# Side-chain swaps in a nanobody designed against a Brevibacterium S4 domain protein

The target is an S4 domain protein from Brevibacterium.

Target sequence: MLECMIEPTFDSHGSQRIDSWLWAVRIFKTRTLSASVIKGGHVRVDGEKVKASYKVKIGDEVHIRRHGIDRILVVQGFLATRGPASVARVCYVDNSPEPSPLLRAPVPRRDKGTGRPTKKDRRALDKLRGRSSF

Starting nanobody sequence: EVQLVESGGGLVQPGGSLTLSCAASGSPVSDYHMAWYRQAPGKKRELVAGIVDGGRLVYMDSVKGRFTISRDNAKNSVYLQMNSLRAEDTAVYYCAAIEEEPGNKNYWGQGTLVTVSS

Backbone model:
Amino acid sequence: MLECMIEPTFDSHGSQRIDSWLWAVRIFKTRTLSASVIKGGHVRVDGEKVKASYKVKIGDEVHIRRHGIDRILVVQGFLATRGPASVARVCYVDNSPEPSPLLRAPVPRRDKGTGRPTKKDRRALDKLRGRSSF
Amino acid sequence: EVQLVESGGGLVQPGGSLTLSCAASGSPVSDYHMAWYRQAPGKKRELVAGIVDGGRLVYMDSVKGRFTISRDNAKNSVYLQMNSLRAEDTAVYYCAAIEEEPGNKNYWGQGTLVTVSS
Repeated sequence: MLECMIEPTFDSHGSQRIDSWLWAVRIFKTRTLSASVIKGGHVRVDGEKVKASYKVKIGDEVHIRRHGIDRILVVQGFLATRGPASVARVCYVDNSPEPSPLLRAPVPRRDKGTGRPTKKDRRALDKLRGRSSF
Repeated sequence: EVQLVESGGGLVQPGGSLTLSCAASGSPVSDYHMAWYRQAPGKKRELVAGIVDGGRLVYMDSVKGRFTISRDNAKNSVYLQMNSLRAEDTAVYYCAAIEEEPGNKNYWGQGTLVTVSS
């Protein structure tokens, strides 16, 4: 059975540590990587760098810039443990820059080892315009 | 593209029930993850319930056991049955259709207001 549990943290606003949240919604593969990227200064909430222990709230806008790629995610739900991709996807709104048909230019792929369309929200764009996620 | 129209909101007393409906057009609901979100006064929009890959159901903890999401592909509609309503369930409820593809958009309905008040 799916270990899906969306749990608003209970206090005055409900929250979850950002390193846990980014791992749980499958932005980073491990909690350790999540914490490392945050400590490296690659993650901002509402424009401000944050510590790995920063507690995100529903509606926070999380900006991740890594490997030249920007991800912009608006928190819509929490997951206590890492869930499947389909569950993770409903826990945030993805406002990352996207390659729209109107904005596509013939852009060659660069980085390699990224032609992996098997994961959504990851390197799935290489056949379209080279717009990829983490 | 899909257009979504919610209905079924209204005023209800605590402990009461409501069924919300989300009628889709332009594309089949089966092509999307379908979910209900809500935005209470003064708060940000949050996930309530979803039907995702393979028909898997997801519920926010505070509504589990009280709310049931369902889908009728023949009517191209999604429903949220809300039982044992509480004052904190007062919100505008939004239906959303969600594509899995990277960089994809969510498609939103206009919302339907649910007010739980004695």

All structures and effects on binding described here are computed predictions, not measurements.

Trial 1. With the starting nanobody as the template, the swap is glutamate in place of Pro102, a CDR3 residue that has no steady contact with the target. It is predicted to impair binding severely. The variant cannot be placed on the target with confidence, so there are no new contacts to examine. Proline restricts the backbone, and it may help hold CDR3 in a useful shape.

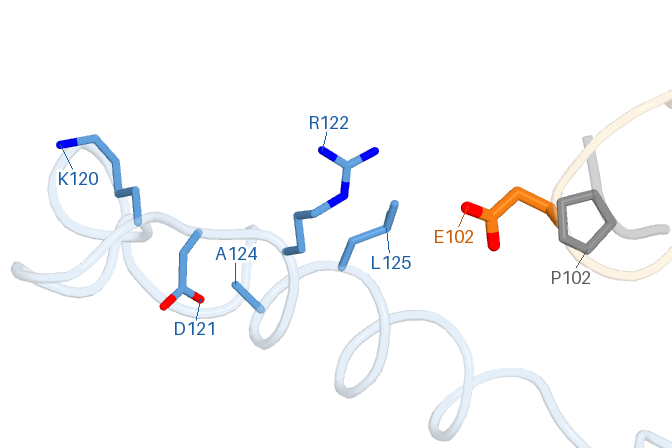
Glutamate (orange) in place of binder Pro102 (gray), with target residues including Lys120, Asp121 and Arg122 in blue. These views use one predicted model apiece and draw its polar contacts as dashes; the discussion ignores those that don't recur across predictions.

Trial 2. Glutamate goes in place of Gly103, a CDR3 residue that only grazes the target's Asp94. The swap is computed to be highly unfavorable, and no reliable complex emerges. The loop may need a backbone conformation that glycine adopts easily, or the added carboxylate may be repelled by Asp94.

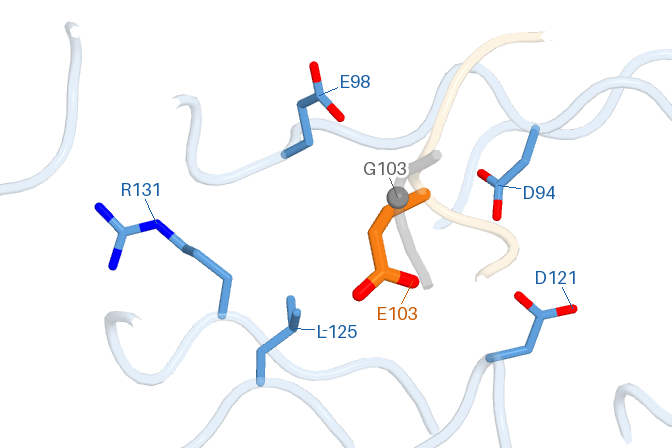
Glutamate in place of binder Gly103, overlaid on the template's pose, with target Asp94, Glu98 and Asp121.

Trial 3. The binder receives tyrosine in place of Val58, which sits in CDR2 and rests against the target's Cys4 and Val87. This is predicted to be strongly deleterious. The binding mode becomes uncertain, plausibly because a space suited to a small hydrophobic side chain cannot hold an aromatic ring.

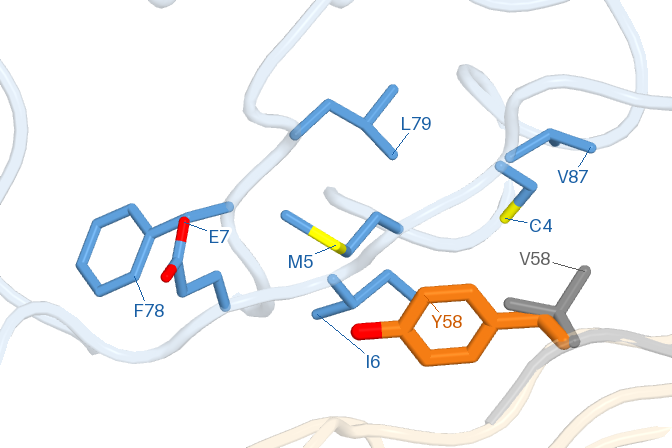
Tyrosine in place of binder Val58, overlaid on the template's pose, with target residues including Cys4, Met5 and Val87.

Trial 4. Also in CDR2, isoleucine is tried in place of Val52, which lies against Ser86 and Val90 on a target helix. The swap is predicted to impair binding, though less than the preceding ones, and it yields no dependable pose. Isoleucine adds just one carbon, which suggests that there is little spare room beside this helix.

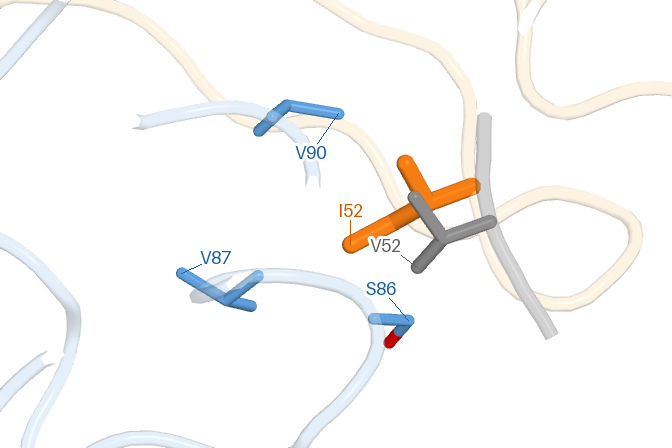
Isoleucine in place of binder Val52, with target Ser86, Val87 and Val90.

Trial 5. Leucine stands in place of Ile98, the CDR3 residue that leans on Arg89 and Val90 of the same target helix. The change is computed to be unfavorable, and the variant's position on the target is unclear. The two side chains match in size and are both hydrophobic, so the likely issue is shape: isoleucine branches next to the backbone, leucine one carbon farther out.

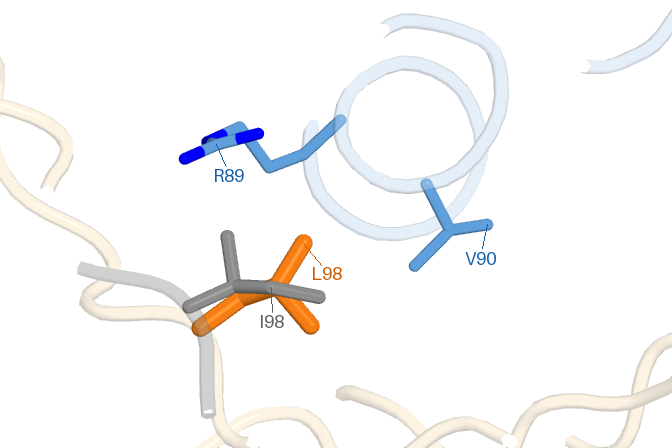
Leucine in place of binder Ile98, with target Arg89 and Val90.

Trial 6. This trial puts aspartate in place of Pro102, the CDR3 proline without a stable partner on the target. It is predicted to be very deleterious, and no trustworthy pose results. Both acidic residues now fare alike here, which could reflect either their negative charge or the loss of the proline ring.

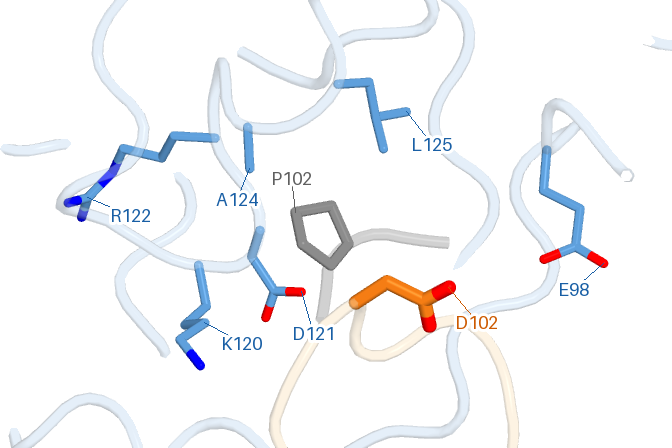
Aspartate in place of binder Pro102, overlaid on the template's pose, with target residues including Glu98, Lys120 and Asp121.

Trial 7. Leucine in place of Pro102 brings an uncharged, hydrophobic side chain to the same non-contacting binder position. The swap is computed to be strongly unfavorable, again without a well-defined complex. Negative charge therefore cannot be the whole explanation, and a role for proline in shaping the loop becomes more plausible.

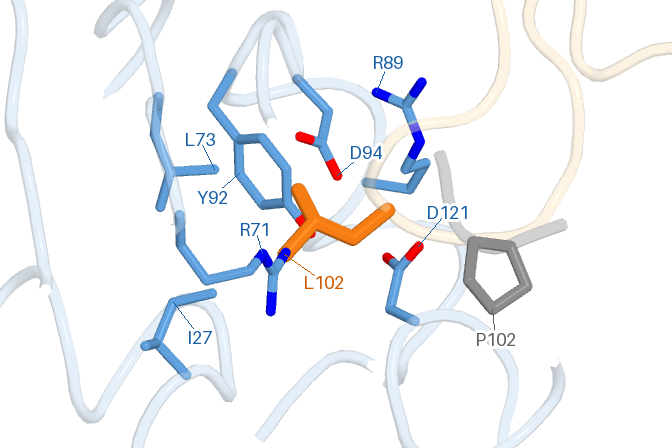
Leucine in place of binder Pro102, overlaid on the template's pose, with target residues including Arg89, Tyr92 and Asp94.

Trial 8. Glutamine goes in place of Asp53, a CDR2 residue in faint contact with the target's Ser86. The swap is predicted to be roughly neutral, and the template stays as it is. Gln53 finds no steady partner, and its binder neighbor Val52 loses contact with target Val90. Neither that contact nor the charge at position 53 appears essential in this template.

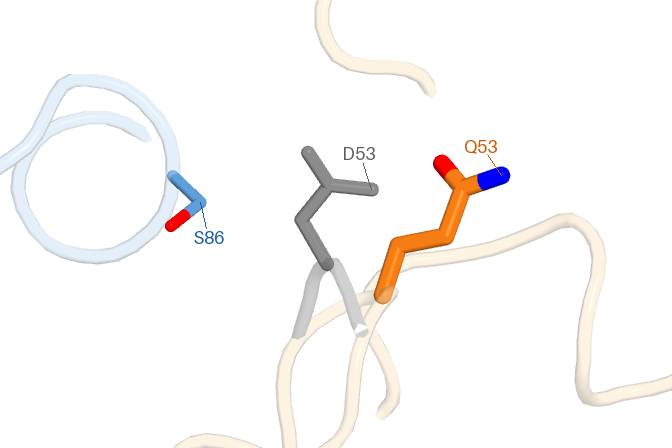
Glutamine in place of binder Asp53, with target Ser86.

Trial 9. Tyrosine is tried in place of the binder's Pro102, which makes no lasting contact with the target. It is predicted to impair binding greatly and leaves the pose unresolved. Acidic, aliphatic and aromatic replacements all behave similarly, so the simplest inference is that the loss of proline matters more than what replaces it.

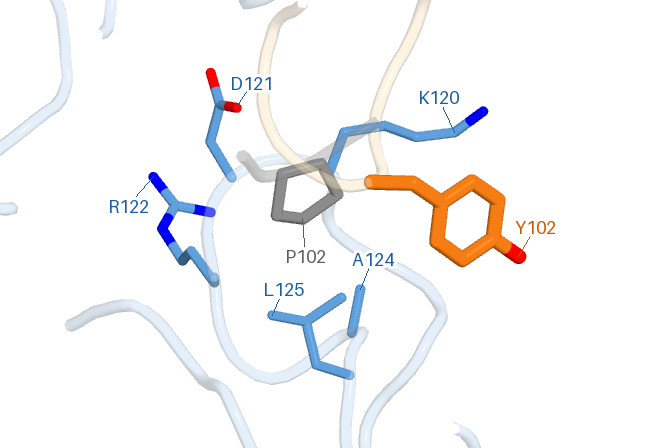
Tyrosine in place of binder Pro102, overlaid on the template's pose, with target residues including Lys120, Asp121 and Leu125.

Trial 10. The swap is isoleucine in place of Asn106, a CDR3 residue that hydrogen-bonds to the target's Arg89. The result is computed to be highly unfavorable, with no reliable placement of the binder. Isoleucine's side chain cannot accept a hydrogen bond, so it probably deprives the arginine of a polar partner. Its branched shape may also fit poorly.

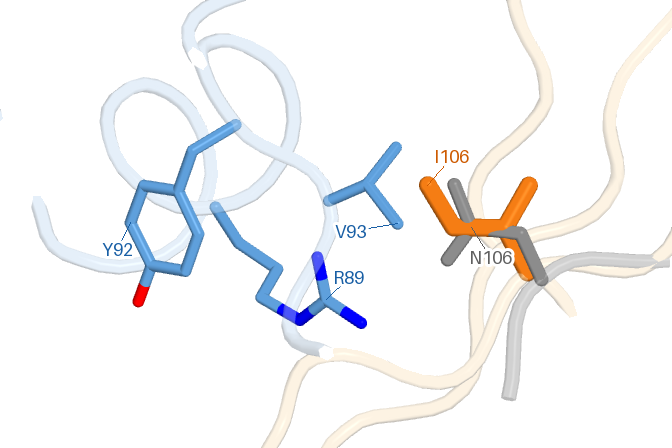
Isoleucine in place of binder Asn106, overlaid on the template's pose, with target Arg89, Tyr92 and Val93.

Trial 11. Phenylalanine goes in place of Val52, the CDR2 residue set against target Ser86 and Val90. This is predicted to be severely deleterious, and the complex is too uncertain to inspect. Together with trial 4, the result suggests crowding, since the larger replacement carries the larger penalty.

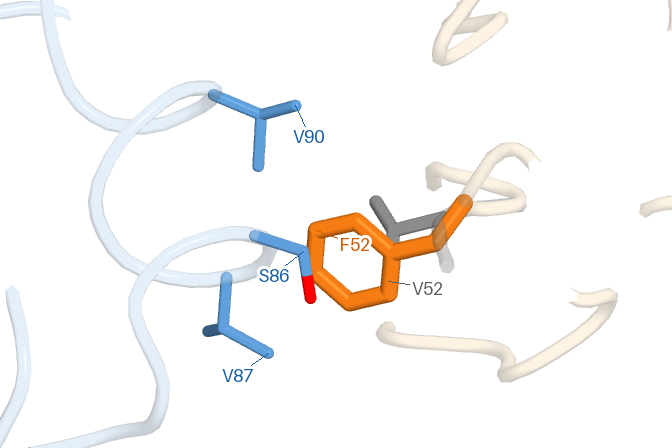
Phenylalanine in place of binder Val52, overlaid on the template's pose, with target Ser86, Val87 and Val90.

Trial 12. Serine is tried in place of Pro28, a CDR1 residue with no steady target contact. The swap is predicted to improve binding, and this variant becomes the template. Ser28 has no steady contact either, but the binder shifts on the target. Its Asp53 gains a hydrogen bond to target Ser86, while its Glu46 and Val52 lose their contacts with target Ile58 and Val90, respectively. Any benefit is presumably indirect, perhaps from a more flexible CDR1 that lets neighboring loops settle differently.

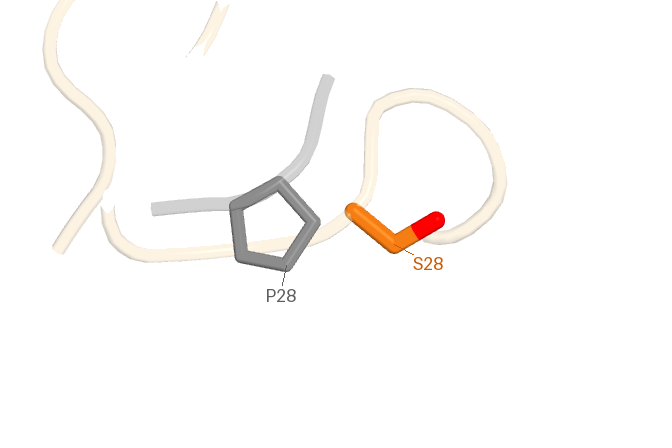
Serine in place of binder Pro28, with no target residue near enough to be drawn.

Trial 13. Asparagine goes in place of the binder's Ile98, which in the Ser28 template rests against target Arg89. The swap is computed to be very unfavorable and gives no dependable pose. Arginine has a hydrocarbon stalk as well as a charged tip, and a small polar amide probably covers that stalk less well than isoleucine does.

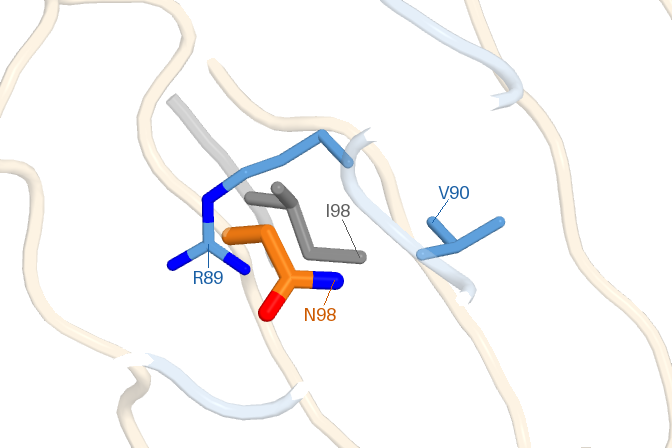
Asparagine in place of binder Ile98, with target Arg89 and Val90.

Trial 14. The binder takes tyrosine in place of Leu57, a CDR2 residue that brushes Glu3 and Cys4 near the target's N-terminus. This is predicted to leave binding about the same, and it is not carried forward. Tyr57 lies against Glu3 and forms a backbone-to-backbone hydrogen bond with Cys4. The added contacts may be worth little because a terminal segment is often mobile and costly to hold still.

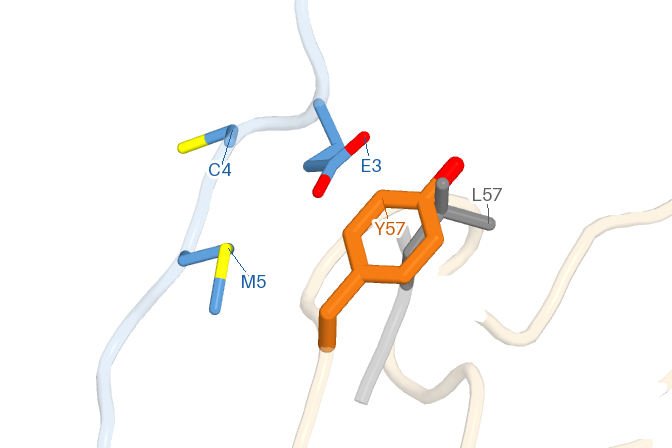
Tyrosine in place of binder Leu57, with target Glu3, Cys4 and Met5.

Trial 15. Aspartate in place of Ile98 puts a negative charge where the binder's isoleucine meets target Arg89. The swap is predicted to impair binding severely, and no convincing complex forms. A salt bridge might seem possible, but opposite charges need suitable geometry, and partly burying a carboxylate is costly. With leucine and asparagine also disfavored, this position seems to need both the hydrophobicity and the shape of isoleucine.

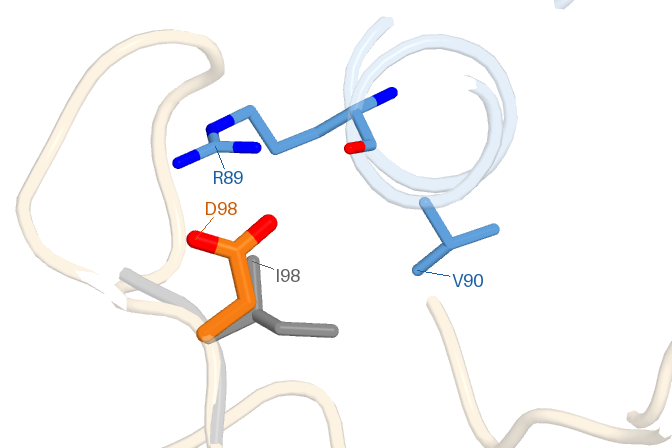
Aspartate in place of binder Ile98, overlaid on the template's pose, with target Arg89 and Val90.

Trial 16. Glycine goes in place of Asn104, a CDR3 residue whose backbone hydrogen-bonds to target Arg89. The change is computed to be favorable, so Gly104 joins Ser28 in the template. The pose shifts, and the hydrogen bond, which needs no side chain at position 104, persists. No new contact explains the gain, although glycine may let the loop turn with less strain.

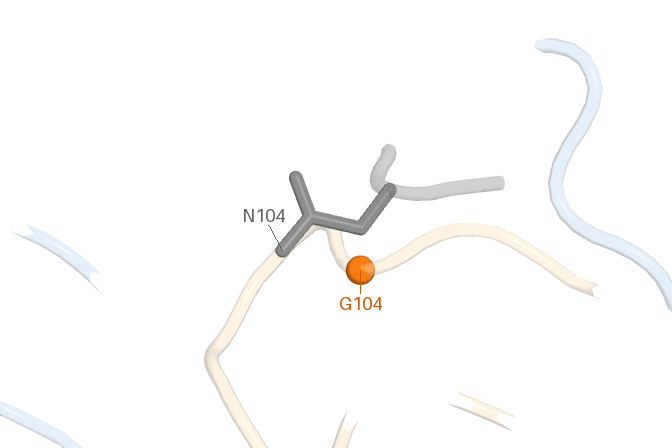
Glycine in place of binder Asn104, with the previous binder overlaid on the new pose and no target residue near enough to be drawn.

Trial 17. Glutamine is tried in place of Asn106, the CDR3 amide that hydrogen-bonds to target Arg89. The swap is predicted to be beneficial and is kept. Gln106 retains that bond and adds another to the backbone of target Asp94. As the pose shifts, the binder's Ile98 regains contact with target Val90, and its Glu101 forms a salt bridge with target Arg123. Glutamine preserves the amide that isoleucine removes in trial 10, and its extra carbon probably supplies the reach for a second partner.

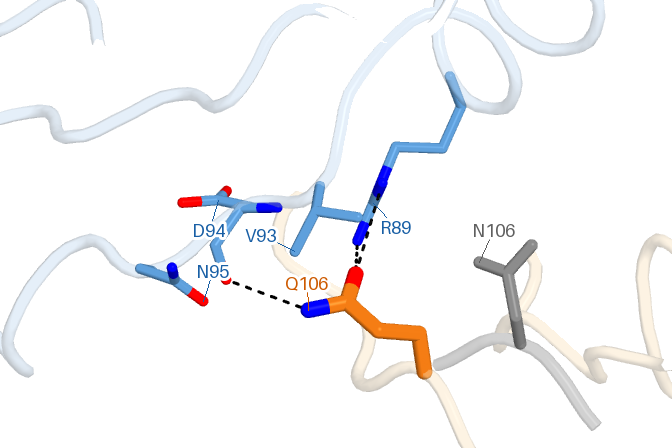
Glutamine in place of binder Asn106, with target Arg89, Val93, Asp94 and Asn95.

The best design overall carries serine in place of Pro28, glycine in place of Asn104 and glutamine in place of Asn106. Together these swaps are predicted to improve binding greatly over the starting nanobody, though the modelled interface is only moderately confident.

Final nanobody sequence: EVQLVESGGGLVQPGGSLTLSCAASGSSVSDYHMAWYRQAPGKKRELVAGIVDGGRLVYMDSVKGRFTISRDNAKNSVYLQMNSLRAEDTAVYYCAAIEEEPGGKQYWGQGTLVTVSS

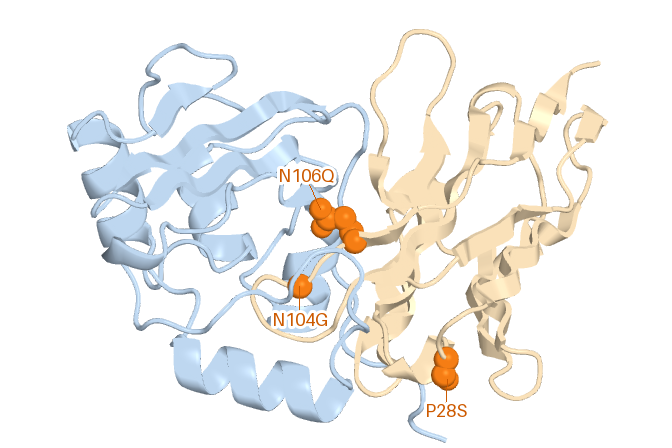
The whole final complex, with the target in pale blue, the binder in pale orange and the side chains that differ from the start as orange spheres.

On this target, the predictions favor a close fit around the helix that carries Ser86, Val87, Arg89 and Val90. The binder meets it with compact hydrophobic side chains that branch near the backbone: valine at 52 and 58, and isoleucine at 98. Target Arg89 also takes hydrogen bonds from the binder's backbone at 104 and from an amide at 106, where glutamine is preferred and also reaches the backbone of target Asp94. Loop shape appears to matter too, with proline favored at binder position 102, glycine at 103 and 104, and serine over proline at 28.

Other contacts extend the final modelled interface, although no trial tests them directly. In the framework, the binder's Tyr37 and Leu47 engage target Gln76 and Val90, its Leu47, Met60 and Asp61 meet target Phe10, and its Trp108 lies against target Val93. Salt bridges join binder Lys64 to target Glu7 and binder Glu101 to target Arg123.

The predictions argue against added bulk at binder positions 52 and 58, a polar or differently branched residue at 98, and a hydrophobic residue such as isoleucine at 106. They also favor leaving the binder's Pro102 and Gly103 alone, however little those residues touch the target.